# Designing a nanobody against an Acinetobacter DUF4844 protein

How should a binder meet a surface where acidic side chains lie among nonpolar ones? Covering nonpolar groups is usually favorable, but stripping water from a carboxylate is costly unless a polar partner replaces it. The helices and loops at this site on the DUF4844 domain-containing protein of the Acinetobacter calcoaceticus/baumannii complex pose that problem.

Target sequence: MCIRDRLYTGVQNSALRMSLNQKVADAAQAFIALYQQKNEPTKAELLQVLAHGIGQIDPDTLDTEDREQVATTFESFLDIVGLESSEGILNKWVYGEEIGKLLEQDKH

Starting nanobody (VHH): EVQLVESGGGLVQAGGSLGLSCSASGLSSRIVFMGWYRQAPGKQREFVARIKRFGDEDYADTVKGRFTISRDNAKNTVYLQMNSLKPEDTAVYYCSSIDRKGDRYWGQGTLVTVSS

A model of the two together, with the target as the first chain:
Amino acid sequence: MCIRDRLYTGVQNSALRMSLNQKVADAAQAFIALYQQKNEPTKAELLQVLAHGIGQIDPDTLDTEDREQVATTFESFLDIVGLESSEGILNKWVYGEEIGKLLEQDKH
Amino acid sequence: EVQLVESGGGLVQAGGSLGLSCSASGLSSRIVFMGWYRQAPGKQREFVARIKRFGDEDYADTVKGRFTISRDNAKNTVYLQMNSLKPEDTAVYYCSSIDRKGDRYWGQGTLVTVSS
């Protein structure tokens, strides 16, 4: 698996692209480090690593299509560690509060 | 612009099972969430289940454990498997989708009748 290979290619700013690649690589290393410490990390520990990793990327620096591409890259971490869901972490990061409020109205 | 077509409705005995499907066409590649709502006669439309991106699913409390939503991205189709059906589940079931802008689309509905 090469998580950092799924790069955004809309290149207005090569420094931004390099920063994104590094933050994705940092997230991958955080998962590796967790598995070096534990044979069977819990779901909560894995989701904490995911949330921290994508949280290092400011979504306001990206348009929605770019955010979707970043989140798809982070979704591949879920497959690798055997999780079926980001439990809202990736959706909230990509789509923010506006769509989240719309979805919350449905539950009432 | 987006067209949603439900199928699978019908009459089923209480305790039974029924599967619904919803196919999306048109500019369906912009759809990010798909789900099911239902409306019983004389009642307000209520949320049933939704499948989101990145493996996330939402269920109404009244259907948790009995209904399962799934998606076939290649066919742009969402499914609702309904088990342990109760007469209270009788309703017209509507497929709905939300696109990247937050715009919502609706199908025309499919009737599910659960008899005791």

All structures and binding outcomes here come from a computational model, not from measurement. Residues are numbered sequentially along each chain, not by an antibody scheme. Every round changes the binder, starting from the parent sequence, meaning the best design so far.

## CDR2 and its CDR3 neighbors

Problem 1. The backbone of binder Gly55 hydrogen-bonds to target Ser85, and binder Arg104 forms a salt bridge with target Asp106. What do Gly55Arg and Arg104Gln do together?

Solution. Predicted binding is stronger, and both changes are kept. Arg55 pairs with target Glu75 and Asp79, while Gln104 only grazes target Leu102. A cation between these carboxylates plausibly outweighs the lost bridge and some lost CDR2 hydrogen bonds, though neither change is tested alone.

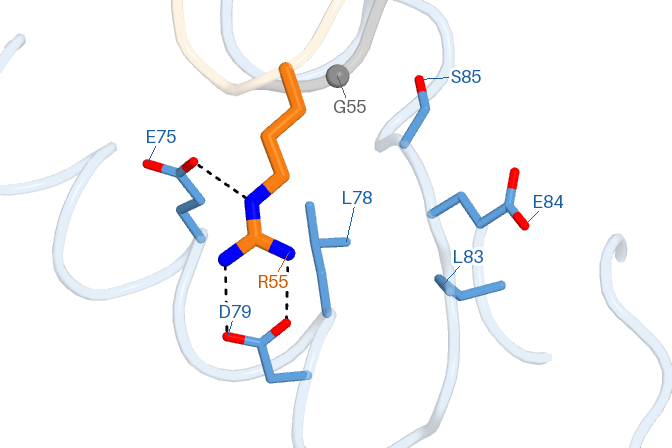
Gly55Arg near target Glu75, Asp79 and Ser85, with the old side chain gray, the new one orange and target residues blue. Only one of the repeated predictions is pictured each time, with dashes for its possible hydrogen bonds; the text counts only contacts that most of the models share.

Problem 2. Binder Lys52 brushes target Asn91 and Leu103, Arg53 and Arg55 pair with target acids, and Asp56 hydrogen-bonds to target Ser85, Gly88 and Asn91. What follows from Lys52Gln, Arg53Lys, Arg55His and Asp56Lys?

Solution. The predicted loss is large, so the parent sequence stays. The model cannot place this variant reliably. Reversing one charge while altering two salt-bridging residues may disrupt the loop's fit.

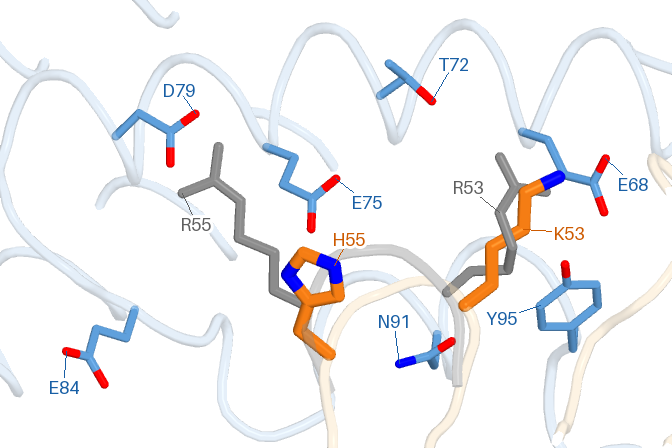
Arg55His and Arg53Lys with target Glu68, Glu75, Asp79 and Tyr95.

Problem 3. Binder Glu57 has no consistent partner, and Ile98 rests against target Ile99. How do Glu57Lys and Ile98Leu fare?

Solution. The calculation favors the pair, which is carried forward. Leu98 meets target Leu102, and binder Arg30 gains a bridge to target Glu68, although binder Phe33 loses contacts. Lys57 still lacks a partner, but its charge may suit the acidic surface at a distance.

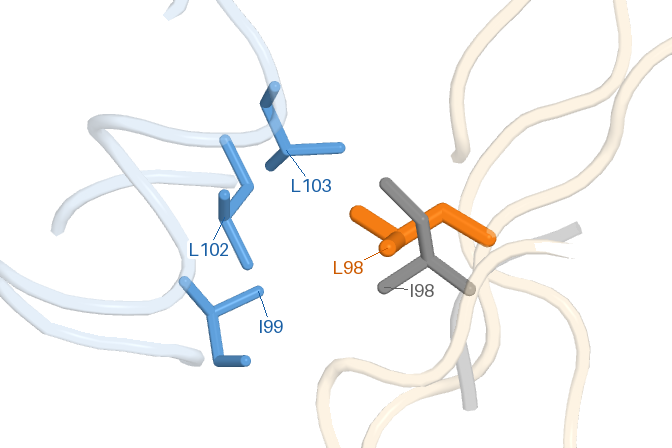
Ile98Leu beside target Ile99, Leu102 and Leu103.

## Around target Asn91

Problem 4. Binder Phe33 touches target Leu103, while Arg53 pairs with target Glu68 and hydrogen-bonds to Asn91 and Tyr95. What is the effect of Phe33Ile with Arg53Tyr?

Solution. Predicted affinity is much lower, and the variant is dropped. Ile33 still reaches Leu103, but Tyr53 merely skims Asn91. With these neighboring residues, the arginine's polar contacts seem to be lost without compensation.

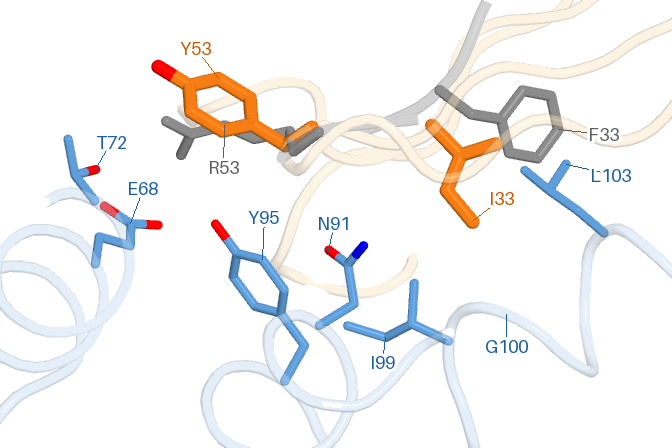
Arg53Tyr and Phe33Ile near target Glu68, Asn91, Tyr95 and Leu103.

Problem 5. Binder Arg30 pairs with target Glu65 and Glu68, and Phe33 touches target Leu103. Binder Phe54 nestles among target Ala71, Glu75, Leu90, Asn91 and Val94, beside the hydrogen bonds of Asp56. What happens with Arg30Trp, Phe33His, Phe54Met and Asp56Thr?

Solution. The set is strongly disfavored by the calculation and is discarded. No dependable bound arrangement emerges. Charge pairing, aromatic packing and hydrogen bonding could all suffer, so no single change can be blamed.

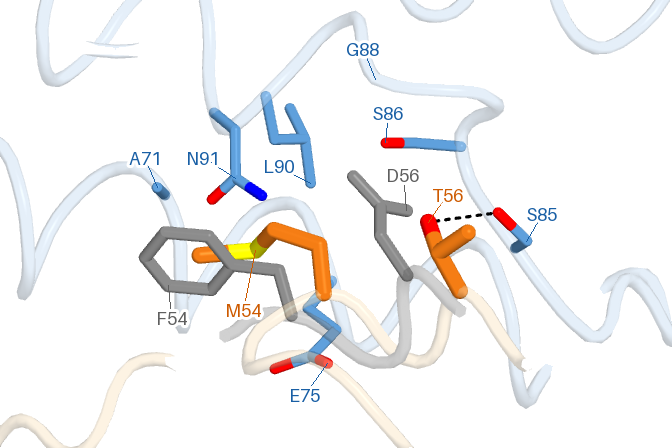
Phe54Met and Asp56Thr with target Ala71, Ser85, Leu90 and Asn91.

Problem 6. Binder Asp56 hydrogen-bonds to target Ser85, Asn91 and the backbone of Glu87 and Gly88. In CDR3, Arg100 bridges to target Glu65 and Glu68 and lies against Tyr95. How do Asp56Gly and Arg100Gly compare?

Solution. This variant is predicted to bind much more weakly and is set aside. Both glycines make only glancing contact. Losing the aspartate's network is a plausible cause, and two glycines may also loosen the loops.

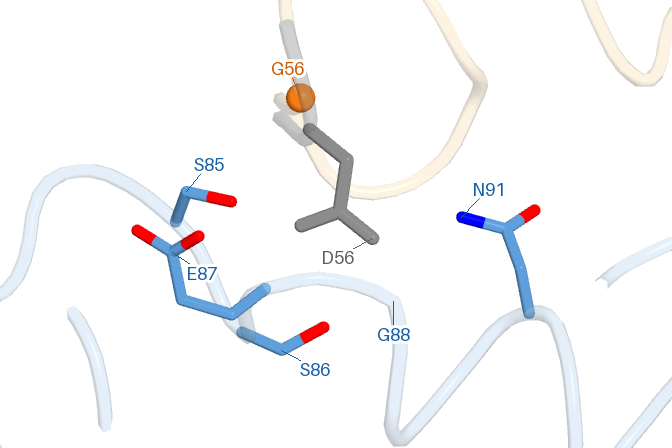
Asp56Gly beside target Ser85, Glu87, Gly88 and Asn91.

Problem 7. Binder Phe54 sits by target Leu90, Arg55 pairs with target Glu75 and Asp79, and Asp56 holds the target's Ser85 loop. Binder Asp58 pairs with target Lys107 but lies near the like-charged Glu104. What do Phe54Ser, Arg55Tyr, Asp56Glu and Asp58Asn yield?

Solution. They yield a large predicted loss, leaving the parent sequence unchanged. The variant's placement is uncertain. Any relief of repulsion at position 58 is probably overwhelmed by disturbing three adjacent contact residues.

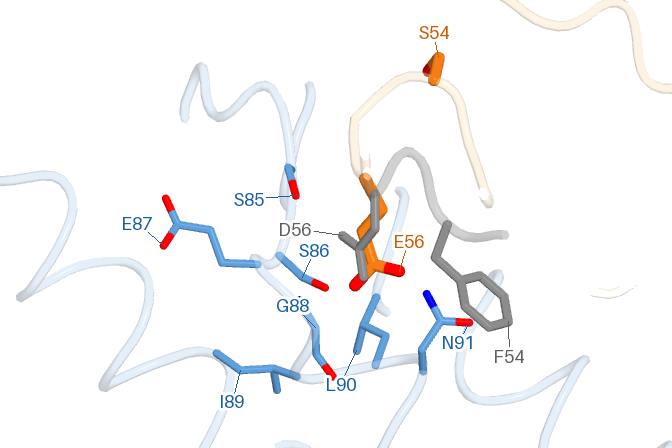
Asp56Glu and Phe54Ser, overlaid on the parent sequence's pose, near target Ser85, Gly88, Leu90 and Asn91.

## From target Tyr95 to the chain's end

Problem 8. Binder Phe33 and Lys52 touch target Leu103, with Lys52 also bridging to target Glu104. Binder Arg53 and Arg100 both engage target Glu68 and Tyr95. What comes of Phe33Ile, Lys52Leu, Arg53Tyr and Arg100Leu?

Solution. The variant is predicted to bind more tightly and becomes the parent sequence. Ile33 covers target Leu102, Leu103 and Asp106, Leu52 meets target Asn91, Ile99 and Leu103, and Tyr53 and Leu100 both lean on target Tyr95. A shared nonpolar patch apparently repays the lost salt bridges. Two of these changes are disfavored together in round 4, which suggests that their value depends on their neighbors.

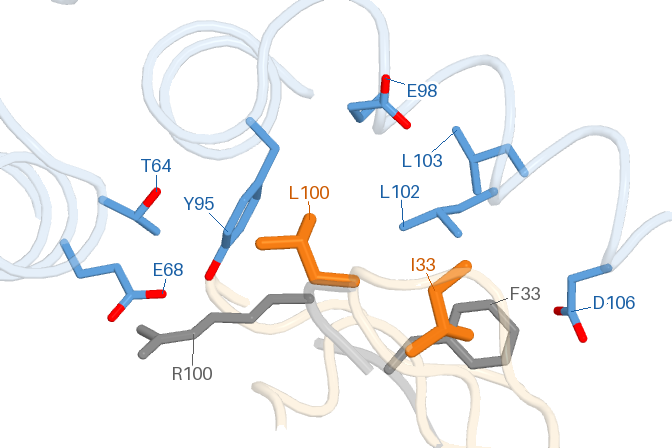
Arg100Leu and Phe33Ile with target Tyr95, Leu102, Leu103 and Asp106.

Problem 9. Binder Arg50 grips both the carboxylate and the backbone of target Asp106, and Leu100 contacts target Tyr95. What about Arg50Tyr with Leu100Tyr?

Solution. Predicted binding is far weaker, so neither is kept. Tyr50 lies against target Leu103 and Lys107, and Tyr100 stays on Tyr95. The likeliest cost is the charge pairing with Asp106, which a neutral ring cannot supply.

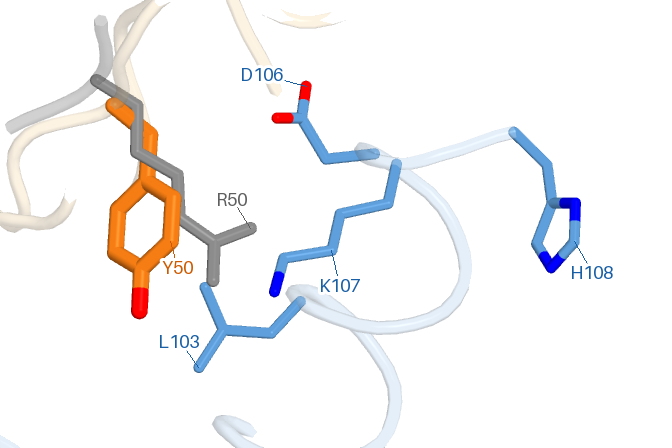
Arg50Tyr near target Leu103, Asp106 and Lys107.

Problem 10. Binder Arg50 pairs with target Asp106, Arg55 with target Glu75 and Asp79, and Lys57 now with target Glu84. Binder Leu98 touches target Leu102 and Gln105. How do Arg50Trp, Arg55Ala, Lys57Gln and Leu98Ile fare?

Solution. Predicted affinity is far lower, and the parent sequence stands. The model settles on no trustworthy complex. Removing three cations probably undermines the match to this acidic surface.

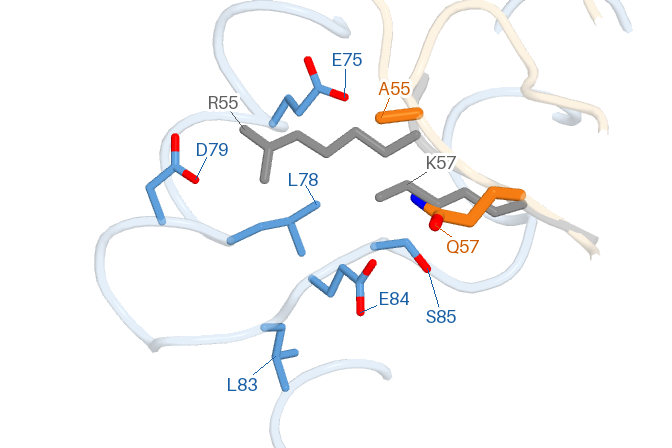
Arg55Ala and Lys57Gln, superimposed on the parent sequence's pose, with target Glu75, Asp79 and Glu84.

Problem 11. Binder Tyr53 rests on target Tyr95, and Leu98 on target Leu102 and Gln105. What do Tyr53Gln and Leu98Ile do?

Solution. The calculation disfavors them, and they are not adopted. Gln53 still touches Tyr95 and makes a backbone hydrogen bond to target Asn91, while Ile98 trades Leu102 for target Asp106. Binder Phe54 and Asp56 also lose hydrogen bonds. Poorer nonpolar packing and a shifted CDR2 may both contribute.

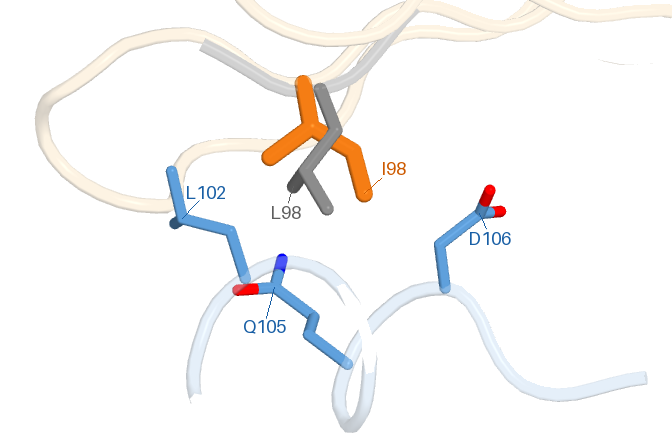
Leu98Ile beside target Leu102, Gln105 and Asp106.

## The helix bearing target Glu68 and Glu75

Problem 12. Binder Phe54 fills the pocket bordered by target Ala71, Leu90 and Val94, while Arg55 bridges to target Glu75 and Asp79. What results from Phe54Tyr and Arg55Lys?

Solution. The result is a large predicted loss, and the pair is dropped. Tyr54 hydrogen-bonds to the backbone of target Glu68 but loses contact with Glu75, and Lys55 pairs only with Glu75. Lysine may lack the reach to span both acids, and the added hydroxyl may be costly to bury.

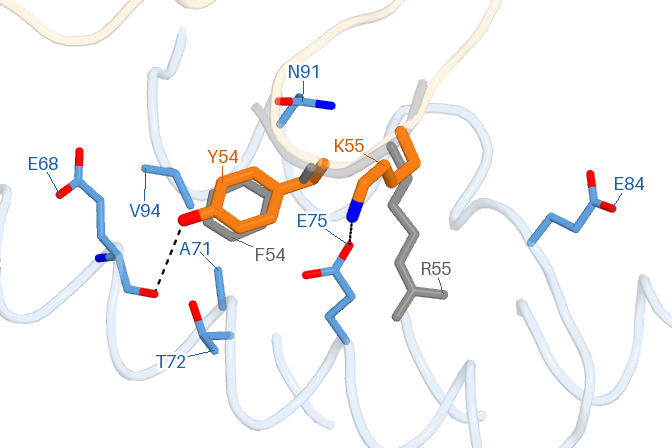
Phe54Tyr and Arg55Lys with target Glu68, Ala71, Glu75 and Val94.

Problem 13. Binder Arg30 pairs with target Glu68, Leu52 touches target Asn91, Ile99 and Leu103, Phe54 occupies its pocket, and Leu100 meets target Tyr95. What follows from Arg30Tyr, Leu52Trp, Phe54Leu and Leu100Asn?

Solution. The variant is predicted to bind far more weakly and is discarded. Tyr30 touches target Glu65, Trp52 keeps the same partners, Leu54 reaches less of the pocket, and Asn100 has no lasting contact. The missing salt bridge and thinner packing probably add up.

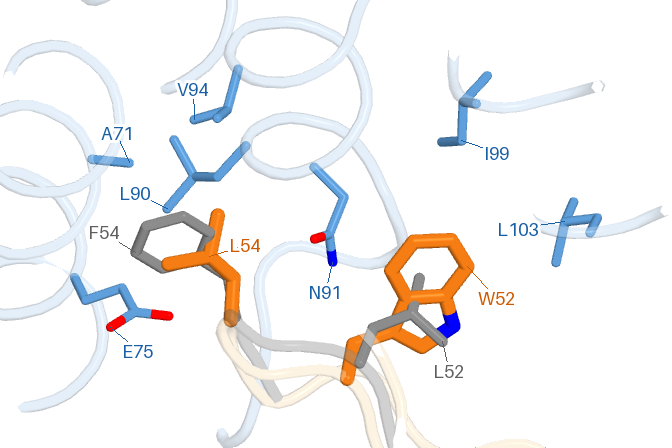
Phe54Leu and Leu52Trp near target Ala71, Leu90, Val94, Ile99 and Leu103.

Problem 14. Binder Arg55 pairs with target Glu75 and Asp79, whereas binder Asp99 hardly reaches target Leu102. How do Arg55Gly and Asp99Leu compare?

Solution. Predicted binding is much weaker, so the parent sequence is retained. Gly55 only brushes target Ser85 and Asn91, and Leu99 remains peripheral. The lost salt bridges are the simplest explanation, although position 99 could affect the shape of CDR3.

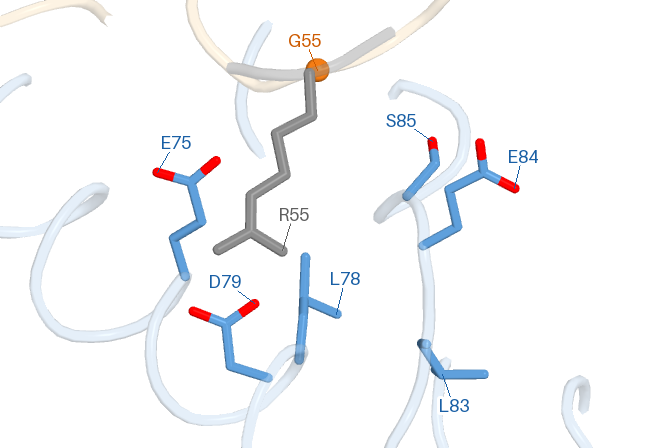
Arg55Gly beside target Glu75, Asp79 and Ser85.

Problem 15. In CDR1, Arg30 bridges to target Glu68, and in CDR2, Leu52 contacts target Asn91, Ile99 and Leu103. What is the effect of Arg30Leu with Leu52Met?

Solution. The calculation strongly disfavors the pair, and neither is kept. Leu30 lies against target Glu68 and Tyr95, and Met52 retains the leucine's partners. Covering Glu68 while removing its countercharge may be costly, as may methionine's flexibility.

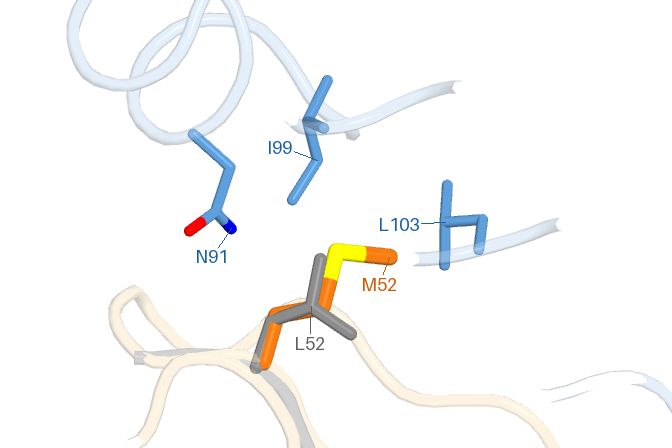
Leu52Met with target Asn91, Ile99 and Leu103.

Problem 16. Binder Arg55 engages target Glu75, Asp79 and Ser85, and Leu100 rests on target Tyr95. What happens with Arg55His and Leu100Pro?

Solution. Predicted affinity is much lower, and the parent sequence stays. His55 scarcely reaches target Glu75 and Asn91, while Pro100 leaves Tyr95 and grazes target Leu102. Histidine, shorter and mostly neutral, probably cannot replace the salt bridges, and proline may distort CDR3.

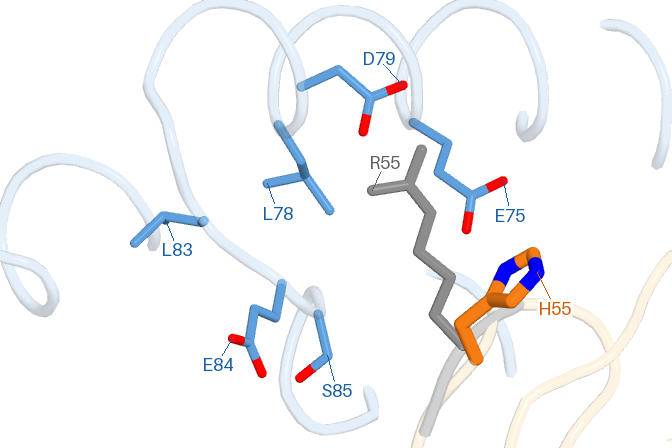
Arg55His near target Glu75, Asp79 and Ser85.

## The whole interface

The best design comes from round 8 and is predicted to bind far more tightly than the start, with a confidently modelled interface. It carries Phe33Ile, Lys52Leu, Arg53Tyr, Gly55Arg, Glu57Lys, Ile98Leu, Arg100Leu and Arg104Gln.

Final sequence: EVQLVESGGGLVQAGGSLGLSCSASGLSSRIVIMGWYRQAPGKQREFVARILYFRDKDYADTVKGRFTISRDNAKNTVYLQMNSLKPEDTAVYYCSSLDLKGDQYWGQGTLVTVSS

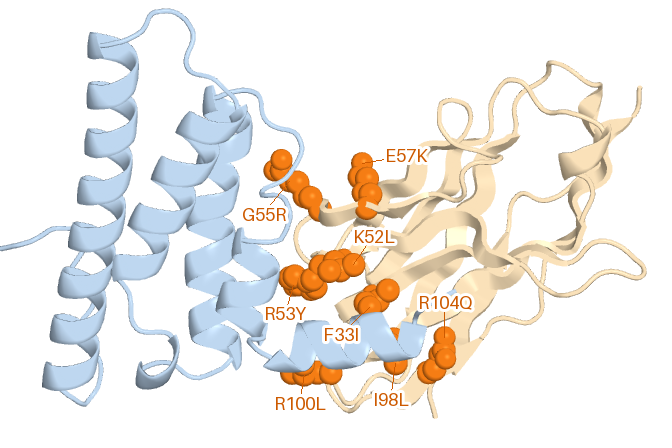
The final complex, with the target pale blue, the binder pale orange and side chains that differ from the start as orange spheres.

The predictions favor a nonpolar center. Binder Phe54 sits among target Ala71, Leu90 and Val94, while binder Ile33, Leu52, Tyr53, Leu98 and Leu100 together cover target Tyr95, Ile99, Leu102 and Leu103. Around that center they favor long cations: binder Arg55 for target Glu75 and Asp79, Arg50 for target Asp106, Arg30 for target Glu68, and perhaps Lys57 for target Glu84. Binder Asp56 is the exception, a short acid that accepts hydrogen bonds from the target's Ser85 loop.

The calculation disfavors variants that remove those three arginines or replace Phe54 or Asp56, even with similar residues. Because every round combines changes, these preferences are inferences, best applied to groups of neighboring positions.